User: What surface does this antibody Fv cover on its target, a eukaryotic peptidylprolyl isomerase?

Target: MVLEKKIQRAGDGRTYPQAGQTCVVHYIGTLTDGTEFDNSRKNIHTPFEFKLGNGEVIKGWDVGVAQMSVGERSTLTCSPDFGYGSFGYPGCIPPNATLMFDIELIAIREA

Starting heavy and light chains: VH: QVQLVQSGAEVKKPGASVKLSCKASGYTPTDRLANWVRQAPGQGLEWIGRIVPASGSTSYAQKFQGRATLTADESTSTAYMELSSLRSEDTAVYFCARAGNILKLERKEYWGQGTLVTVSS VL: DIQMTQSPSSLSASVGDRVTITCRASQSIGSYLNWYQQKPGKAPKLLIYAASTLQSGVPSRFSGSGSGTDFTLTISSLQPEDFATYYCQQVYSDLFTFGQGTKVEIK

Modelled complex:
């Protein structure tokens, strides 16, 4: 299985994050059965920030968000190799889970 | 940094209920998994249950099924545990434990300092 | 429920000793095992997850091994701050369970 991105709303098509830059996103994470495990818009309504390409987040995000332009909202489908693998995250993410993320790239900041 | 602030000590009579809170604070205080664990005086750790706040999904140890209710309010980053039909053997320190943002590969686990619940006639 | 049996229930040791604590699961749990340290009056502290992965900030004298049903926590050279009670916890099933604990005391 692989990482798949499906555009829901196009971004500007020219402003892409580079490795080392900080991505500012909103997201909803779900399991394949629709169970929501995280939603950045619900929790204090603060966008999530991470440094791209630094191994700071799950692999599906480092690869997938790098292919998004500013303003883009896309669904990332992450096979286990791009998510939490065979181990998962006990109590939250089952073993060998495929994950779906509704991600909106809001902004890119320099380090 | 995340800090967990648990509600204050409670003294209850048998048959009553108690509702404990566990608030995460700090600049990135979100968590995706909250566990509740208790420890009676001089005893070991006992897992009560866990909740995934985003979905409200819960799991409970069989011993607490039907008596414990876990809830969460994402807007305040607060997890709650309610225990009903209290008995003297429910006297314990109740801890909450919460995962940091699980999308980040560096695992973080935060614990509150515990809330003493005393059940006596 | 998956039962977790620790042994010994307590032990006495001196600073510098090698300490070994075991944990046995009533069924195979793969590597879904945590080790916690707890000092009196304090919340538990995660030492090891996934049977052998050291939590950030935990000294390298702590190590975990095993898979399936038999697991071991080792402290290679006991320090004064290591006198505490240690718990294993299985996180394989949706119903987590702790072992009964192992109290490590000064000799």
């Amino acid at each position: 299985m692989v990482l798949e991105k499906k555009i829901q709303r196009a971004g500007d098509g020219r402003t892409y994050p580079q490795a080392g830059q900080t991505c500012v996103v909103h997201y909803i994470g779900t399991l394949t059965d629709g169970t929501e495990f995280d939603n950045s818009r619900k929790n204090i309504h603060t966008p999530f920030e991470f440094k791209l390409g630094n191994g700071e987040v799950i692999k599906g995000w480092d690869v997938g968000v790098a292919q998004m332009s500013v303003g883009e909202r896309s669904t990332l489908t992450c096979s286990p190799d791009f998510g939490y693998g065979s181990f998962g995250y006990p109590g939250c993410i089952p073993p060998n889970a495929t994950l779906m993320f509704d991600i909106e790239l809001i902004a890119i900041r320099e380090a | 940094q995340v800090q967990l602030v648990q509600s204050g000590a409670e003294v209850k009579k048998p048959g009553a209920s108690v509702k404990l809170s566990c608030k995460a604070s700090g600049y990135t205080p979100t968590d995706r998994l909250a566990n509740w664990v208790r420890q009676a005086p001089g005893q070991g750790l006992e897992w009560i249950g866990r909740i995934v706040p985003a979905s409200g999904s819960t799991s409970y140890a069989q011993k607490f099924q039907g008596r414990a209710t876990l809830t969460a309010d994402e807007s305040t980053s607060t997890a709650y545990m309610e225990l009903s039909s209290l008995r003297s053997e429910d006297t314990a320190v109740y801890f909450c434990a919460r995962a940091g943002n699980i999308l980040k590969l560096e695992r973080k686990e935060y614990w509150g300092q515990g809330t003493l619940v005393t059940v006596s006639s | 429920d998956i039962q977790m049996t620790q042994s010994p229930s307590s032990l006495s040791a001196s600073v510098g000793d090698r300490v070994t604590i075991t944990c046995r699961a009533s069924q195979s749990i793969g590597s879904y095992l945590n080790w916690y340290q707890q000092k009196p009056g304090k919340a538990p502290k995660l030492l090891i997850y996934a049977a052998s992965t050291l939590q950030s900030g935990v000294p390298s004298r702590f190590s975990g091994s095993g898979s399936g049903t038999d697991f071991t926590l080792t402290i290679s050279s006991l320090q004064p701050e290591d006198f505490a009670t240690y718990y294993c916890q299985q996180v394989y099933s949706d119903l987590f369970t702790f072992g009964q604990g192992t109290k490590v005391e000064i000799k």

Model: It covers an aromatic pocket lined by Y27, F37, F48, W61, Y84 and F101, bordered by D38, the G55–I58 loop and the S86–I93 loop. Heavy CDR3 reaches inside, while the light chain meets F87 and P90. All structures and binding outcomes here are computed, not measured.

Numbering is sequential along each chain. Antibody residues are marked heavy or light, and the rest are the target's. Each step modifies the incumbent, the best design so far.

User: Heavy I102 touches F37, Y84, Y89 and I93. Light Y32 touches F87 and P90 and hydrogen-bonds to the S86 and F87 backbone. Does heavy I102M/light Y32L gain or lose affinity?

Model: Neither; predicted affinity is conserved, and the incumbent stays. Methionine keeps Y84 and Y89 and trades F37 and I93 for C92. Leucine keeps only F87, which light Y49 and light V91 now also touch, perhaps compensating.

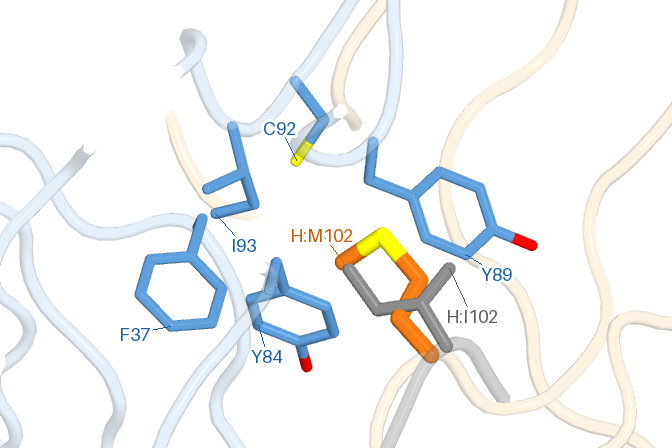
Heavy I102M near F37, Y84, Y89, C92 and I93, with the old side chain gray, the new one orange and target residues blue. Dashes in these pictures mark polar contacts in a single prediction; the discussion ignores those that don't recur across predictions.

User: Heavy L105 lies along G55–I58, and light S31 grazes F87. How does heavy L105F/light S31D alter recognition?

Model: Predicted recognition worsens sharply. Phenylalanine keeps the backbone bond to E56 but loses packing against G55 and E56, while aspartate remains peripheral. The ring may fit this loop poorly, though either swap could be responsible.

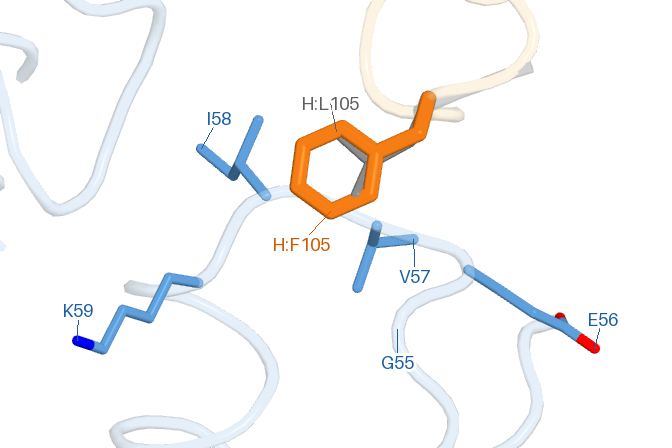
Heavy L105F beside the G55–K59 stretch.

User: Heavy T30 touches N43. Heavy L103 sits among Y27, I58, W61 and F101, with backbone bonds to I58 and Y84. What does heavy T30L/heavy L103I do to the complex?

Model: It greatly weakens it in the model. The leucine at heavy 30 adds I44. Isoleucine picks up F48 and V57 but loses I58 packing and the Y84 bond. Branching nearer the backbone may seat it differently, but the swaps are not separated.

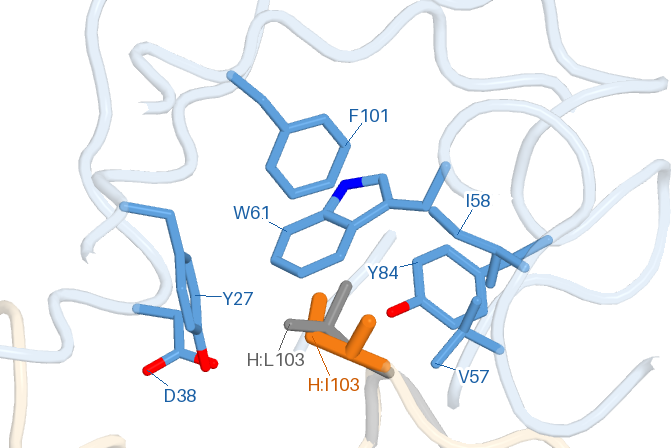
Heavy L103I among Y27, I58, W61, Y84 and F101.

User: Heavy D31 skims N43, and heavy R32 hydrogen-bonds to Y27 and forms a salt bridge with D38. Would heavy D31T/heavy R32P outcompete the incumbent?

Model: Yes, the prediction suggests so, and it becomes the incumbent. Threonine stays marginal. Proline gives up both polar bonds but still touches D38, as heavy T30 now does. Proline may stiffen the loop, or removing aspartate may help near acidic D38; neither swap earns the credit alone.

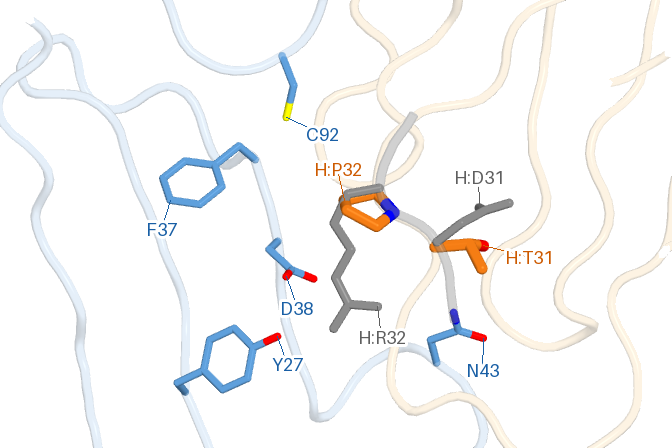
Heavy D31T/heavy R32P near Y27, F37, D38 and N43.

User: Heavy P29 and heavy N101 both touch F48, and the asparagine now hydrogen-bonds to Y27. Would heavy P29R/heavy N101K be an upgrade?

Model: No, a large predicted downgrade. Arginine leaves F48 and only brushes N43 and T46, while lysine keeps F48 without the Y27 bond. Long, charged side chains may suit this aromatic edge less than compact ones.

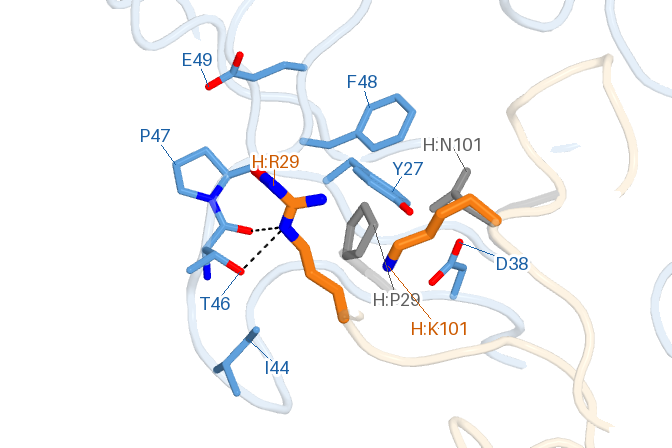
Heavy P29R/heavy N101K near Y27, D38, T46 and F48.

User: Tell me whether heavy N101R alone, at that Y27 and F48 contact, gains or loses affinity.

Model: It loses predicted affinity. Arginine keeps both contacts and adds a salt bridge to D38, but heavy T30 loses D38 and heavy I102 loses F37. Accommodating its length may cost more than the charge pair returns.

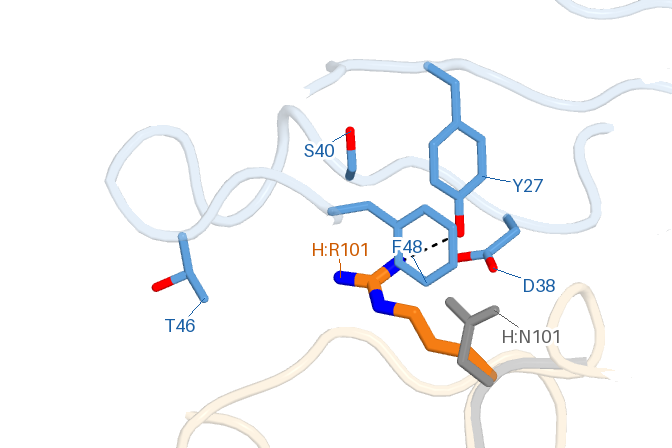
Heavy N101R near Y27, D38 and F48.

User: Heavy P32 rests against D38, and heavy I102 against F37, Y84, Y89 and I93. How does affinity with heavy P32L/heavy I102E compare with the incumbent's?

Model: It is predicted to fall steeply. No reliable binding arrangement emerges, so the new contacts are unknown. Burying a carboxylate among hydrophobic residues is probably costly, though losing the proline may also matter.

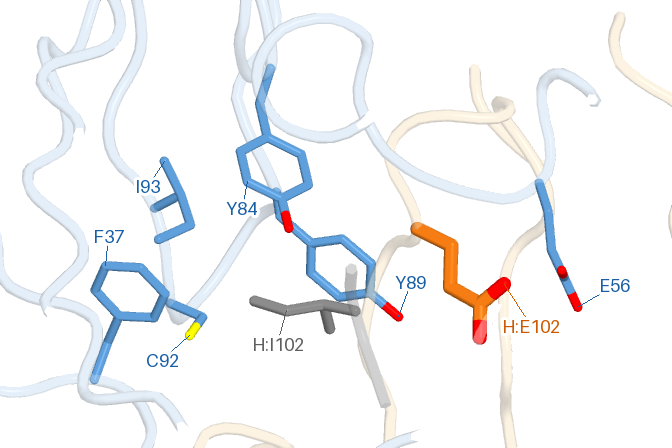
Heavy I102E, laid onto the earlier design's pose, near F37, Y84, Y89 and I93.

User: Heavy R107 touches Y89, and light Y32 holds S86, F87 and P90. How does heavy R107Y/light Y32E change recognition?

Model: Modelled recognition becomes much worse. The new tyrosine keeps Y89, but glutamate retains only F87. So did light L32 without a net penalty, so charge beside that ring, or the heavy swap, may explain more than the missing hydrogen bonds.

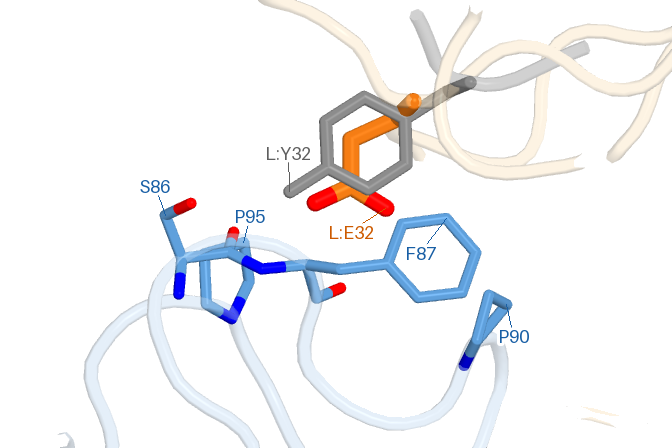
Light Y32E near S86, F87, P90 and P95.

User: What does heavy P29R by itself, replacing the proline against F48, do to the strength of the complex?

Model: It is expected to weaken it. Arginine touches S40, N43 and F48 and hydrogen-bonds to Y27, while heavy N101 loses its own Y27 bond. The added contacts seem to displace existing ones, and proline's rigidity is gone too.

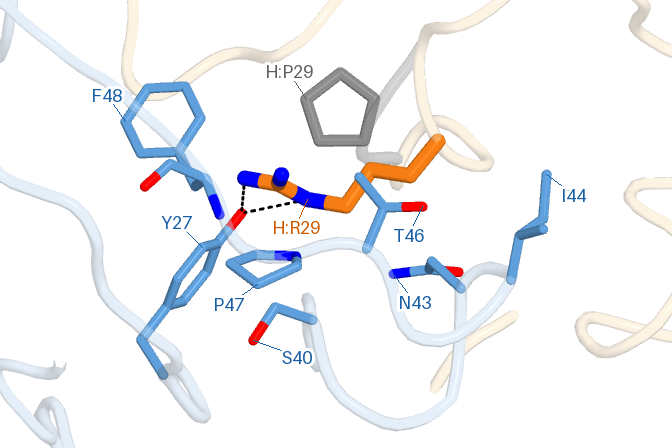
Heavy P29R near Y27, S40, N43 and F48.

User: Heavy L103 fills the pocket by W61, and light Y32 lies against F87 and P90. Would heavy L103F/light Y32P beat the incumbent?

Model: No, it is predicted to lose badly. Phenylalanine keeps the backbone bonds and reaches F37 and D38, but drops I58 packing. Proline makes no lasting target contact. An oversized pocket residue, the vacated light-chain contact, or both could be the cause.

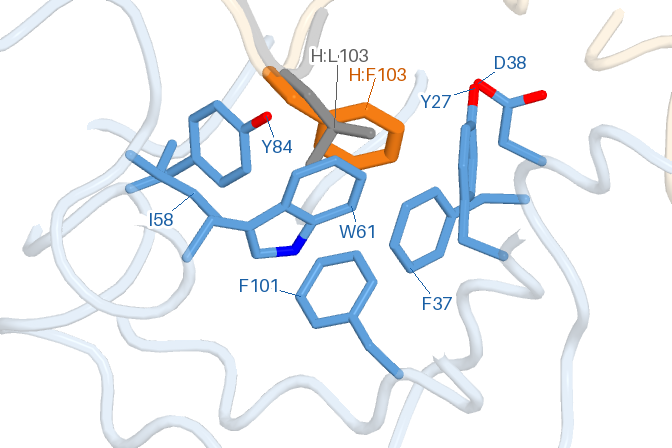
Heavy L103F among Y27, F37, D38, I58, W61 and F101.

User: Light A50 touches F87. Suppose someone swaps in light A50S: is that an upgrade?

Model: No, a computed downgrade. Serine still meets F87, but light Y32 loses P90 and its bond to the F87 backbone. A hydroxyl may be unwelcome against that ring and unsettle the neighboring tyrosine.

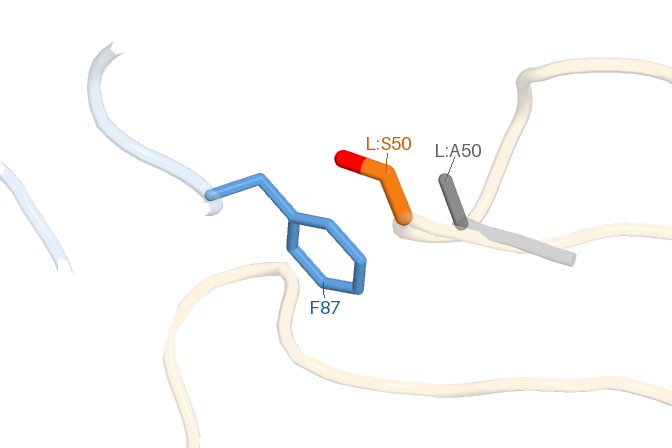
Light A50S beside F87.

User: Heavy S55 lies at the fringe by T35 and E36, while heavy L103 touches Y27, I58, W61 and F101. Does heavy S55Y/heavy L103N gain or lose affinity?

Model: It loses a great deal of predicted affinity. Tyrosine reaches T35, F37 and the C92 backbone. Asparagine hydrogen-bonds to Y27 but loses packing with I58 and F101. A polar amide in this greasy pocket is the likelier culprit, though it is not isolated.

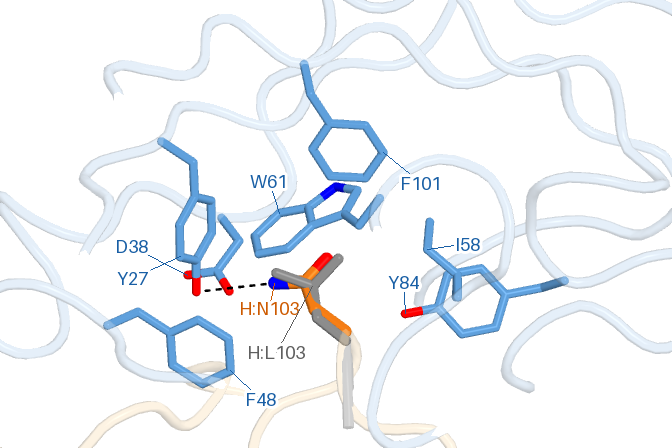
Heavy L103N among Y27, I58, W61 and F101.

User: Heavy S55 is that same fringe residue, and heavy L105 lies against E56, V57 and I58. What happens to recognition with heavy S55R/heavy L105Y?

Model: It worsens greatly in the prediction. Arginine touches T35 and bonds to the G91 and C92 backbone, while heavy V52 and heavy A54 lose contacts. Tyrosine keeps E56 but leaves V57 and I58. That echoes the possible misfit of heavy L105F, although bulk at heavy 55 may also hurt.

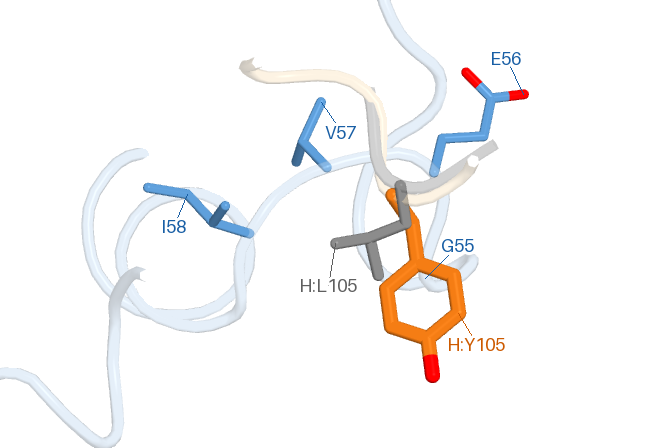
Heavy L105Y beside G55, E56, V57 and I58.

User: Heavy K104 touches F48 and forms a salt bridge with E56. What does heavy K104F do to the complex?

Model: It strengthens the modelled complex and becomes the incumbent. Phenylalanine touches F48, E56 and now V57, and the heavy T28 backbone gains a bond to N43. Covering this largely hydrophobic patch is probably worth more than the salt bridge.

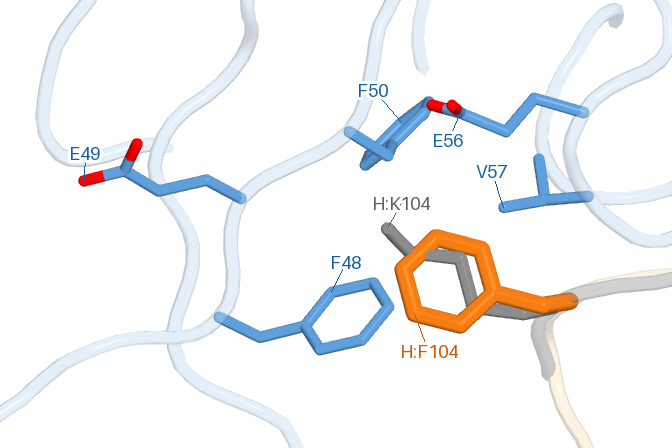
Heavy K104F near F48, E56 and V57.

User: With that ring against F48, E56 and V57, would heavy F104E outcompete the incumbent?

Model: No, it is expected to lose. Glutamate keeps only F48, and heavy P29 and heavy L103 both lose contact with that residue. It offers less nonpolar surface and may be repelled by E56.

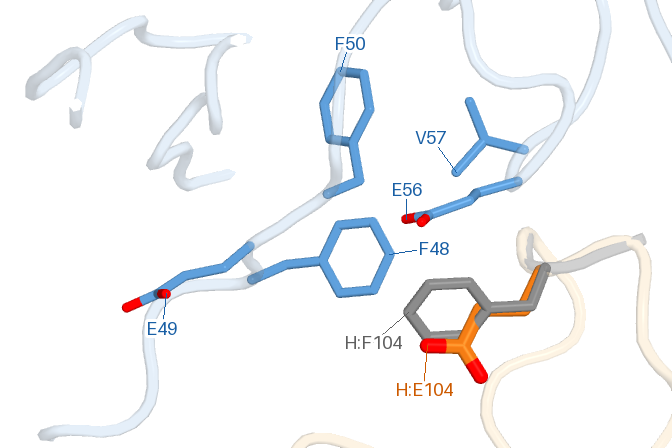
Heavy F104E near F48, E56 and V57.

User: Heavy N101 holds Y27 and F48, and light F96 touches P90. Would heavy N101R/light F96W be an upgrade?

Model: No, a predicted downgrade. Arginine keeps F48 without the Y27 bond. Tryptophan adds G91, while heavy R50 loses its hydrogen bond there. The arginine swap already fared worse alone, so it may account for this; the tryptophan's effect is unclear.

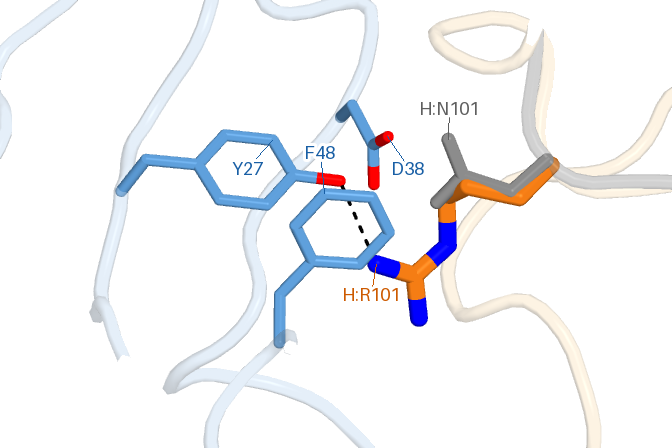
Heavy N101R near Y27, D38 and F48.

User: Which design comes out best overall?

Model: The one carrying heavy D31T/heavy R32P/heavy K104F, which is predicted to bind far better than the start, with a confidently modelled interface.

Final sequences: VH: QVQLVQSGAEVKKPGASVKLSCKASGYTPTTPLANWVRQAPGQGLEWIGRIVPASGSTSYAQKFQGRATLTADESTSTAYMELSSLRSEDTAVYFCARAGNILFLERKEYWGQGTLVTVSS VL: DIQMTQSPSSLSASVGDRVTITCRASQSIGSYLNWYQQKPGKAPKLLIYAASTLQSGVPSRFSGSGSGTDFTLTISSLQPEDFATYYCQQVYSDLFTFGQGTKVEIK

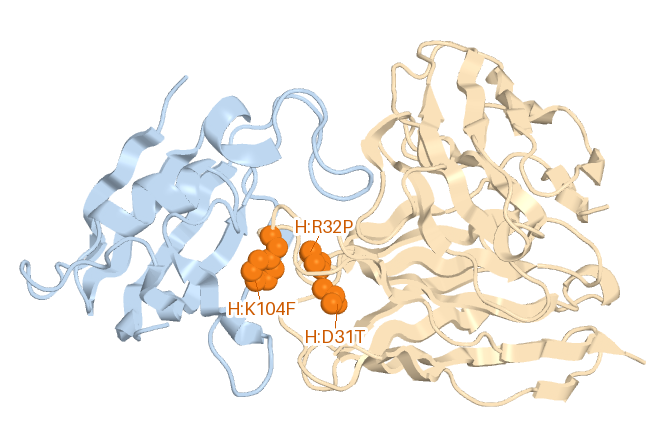
The final complex, with the target pale blue, the binder pale orange and side chains that differ from the start as orange spheres.

User: What does this target want from a binder?

Model: The predictions favor a hydrophobic heavy CDR3 tip, held by backbone bonds to E56, I58 and Y84. That means isoleucine or perhaps methionine at heavy 102, leucine in the pocket at heavy 103, phenylalanine over F48 and V57 at heavy 104, and leucine at heavy 105. The evidence at heavy 102, 103 and 105 comes only from paired swaps.

Around that core, they favor compact, uncharged residues: heavy P29, heavy N101 and the heavy T31/heavy P32 pair. Against F87 and P90, they favor alanine at light 50 and tyrosine, or possibly leucine, at light 32.

They disfavor arginine at heavy 29 or 101, glutamate at heavy 104 and serine at light 50. More tentatively, they disfavor polar side chains in the pocket and large residues at heavy 55 or rings at heavy 105. In these models, a snug nonpolar fit appears to count for more than a salt bridge to D38 or E56.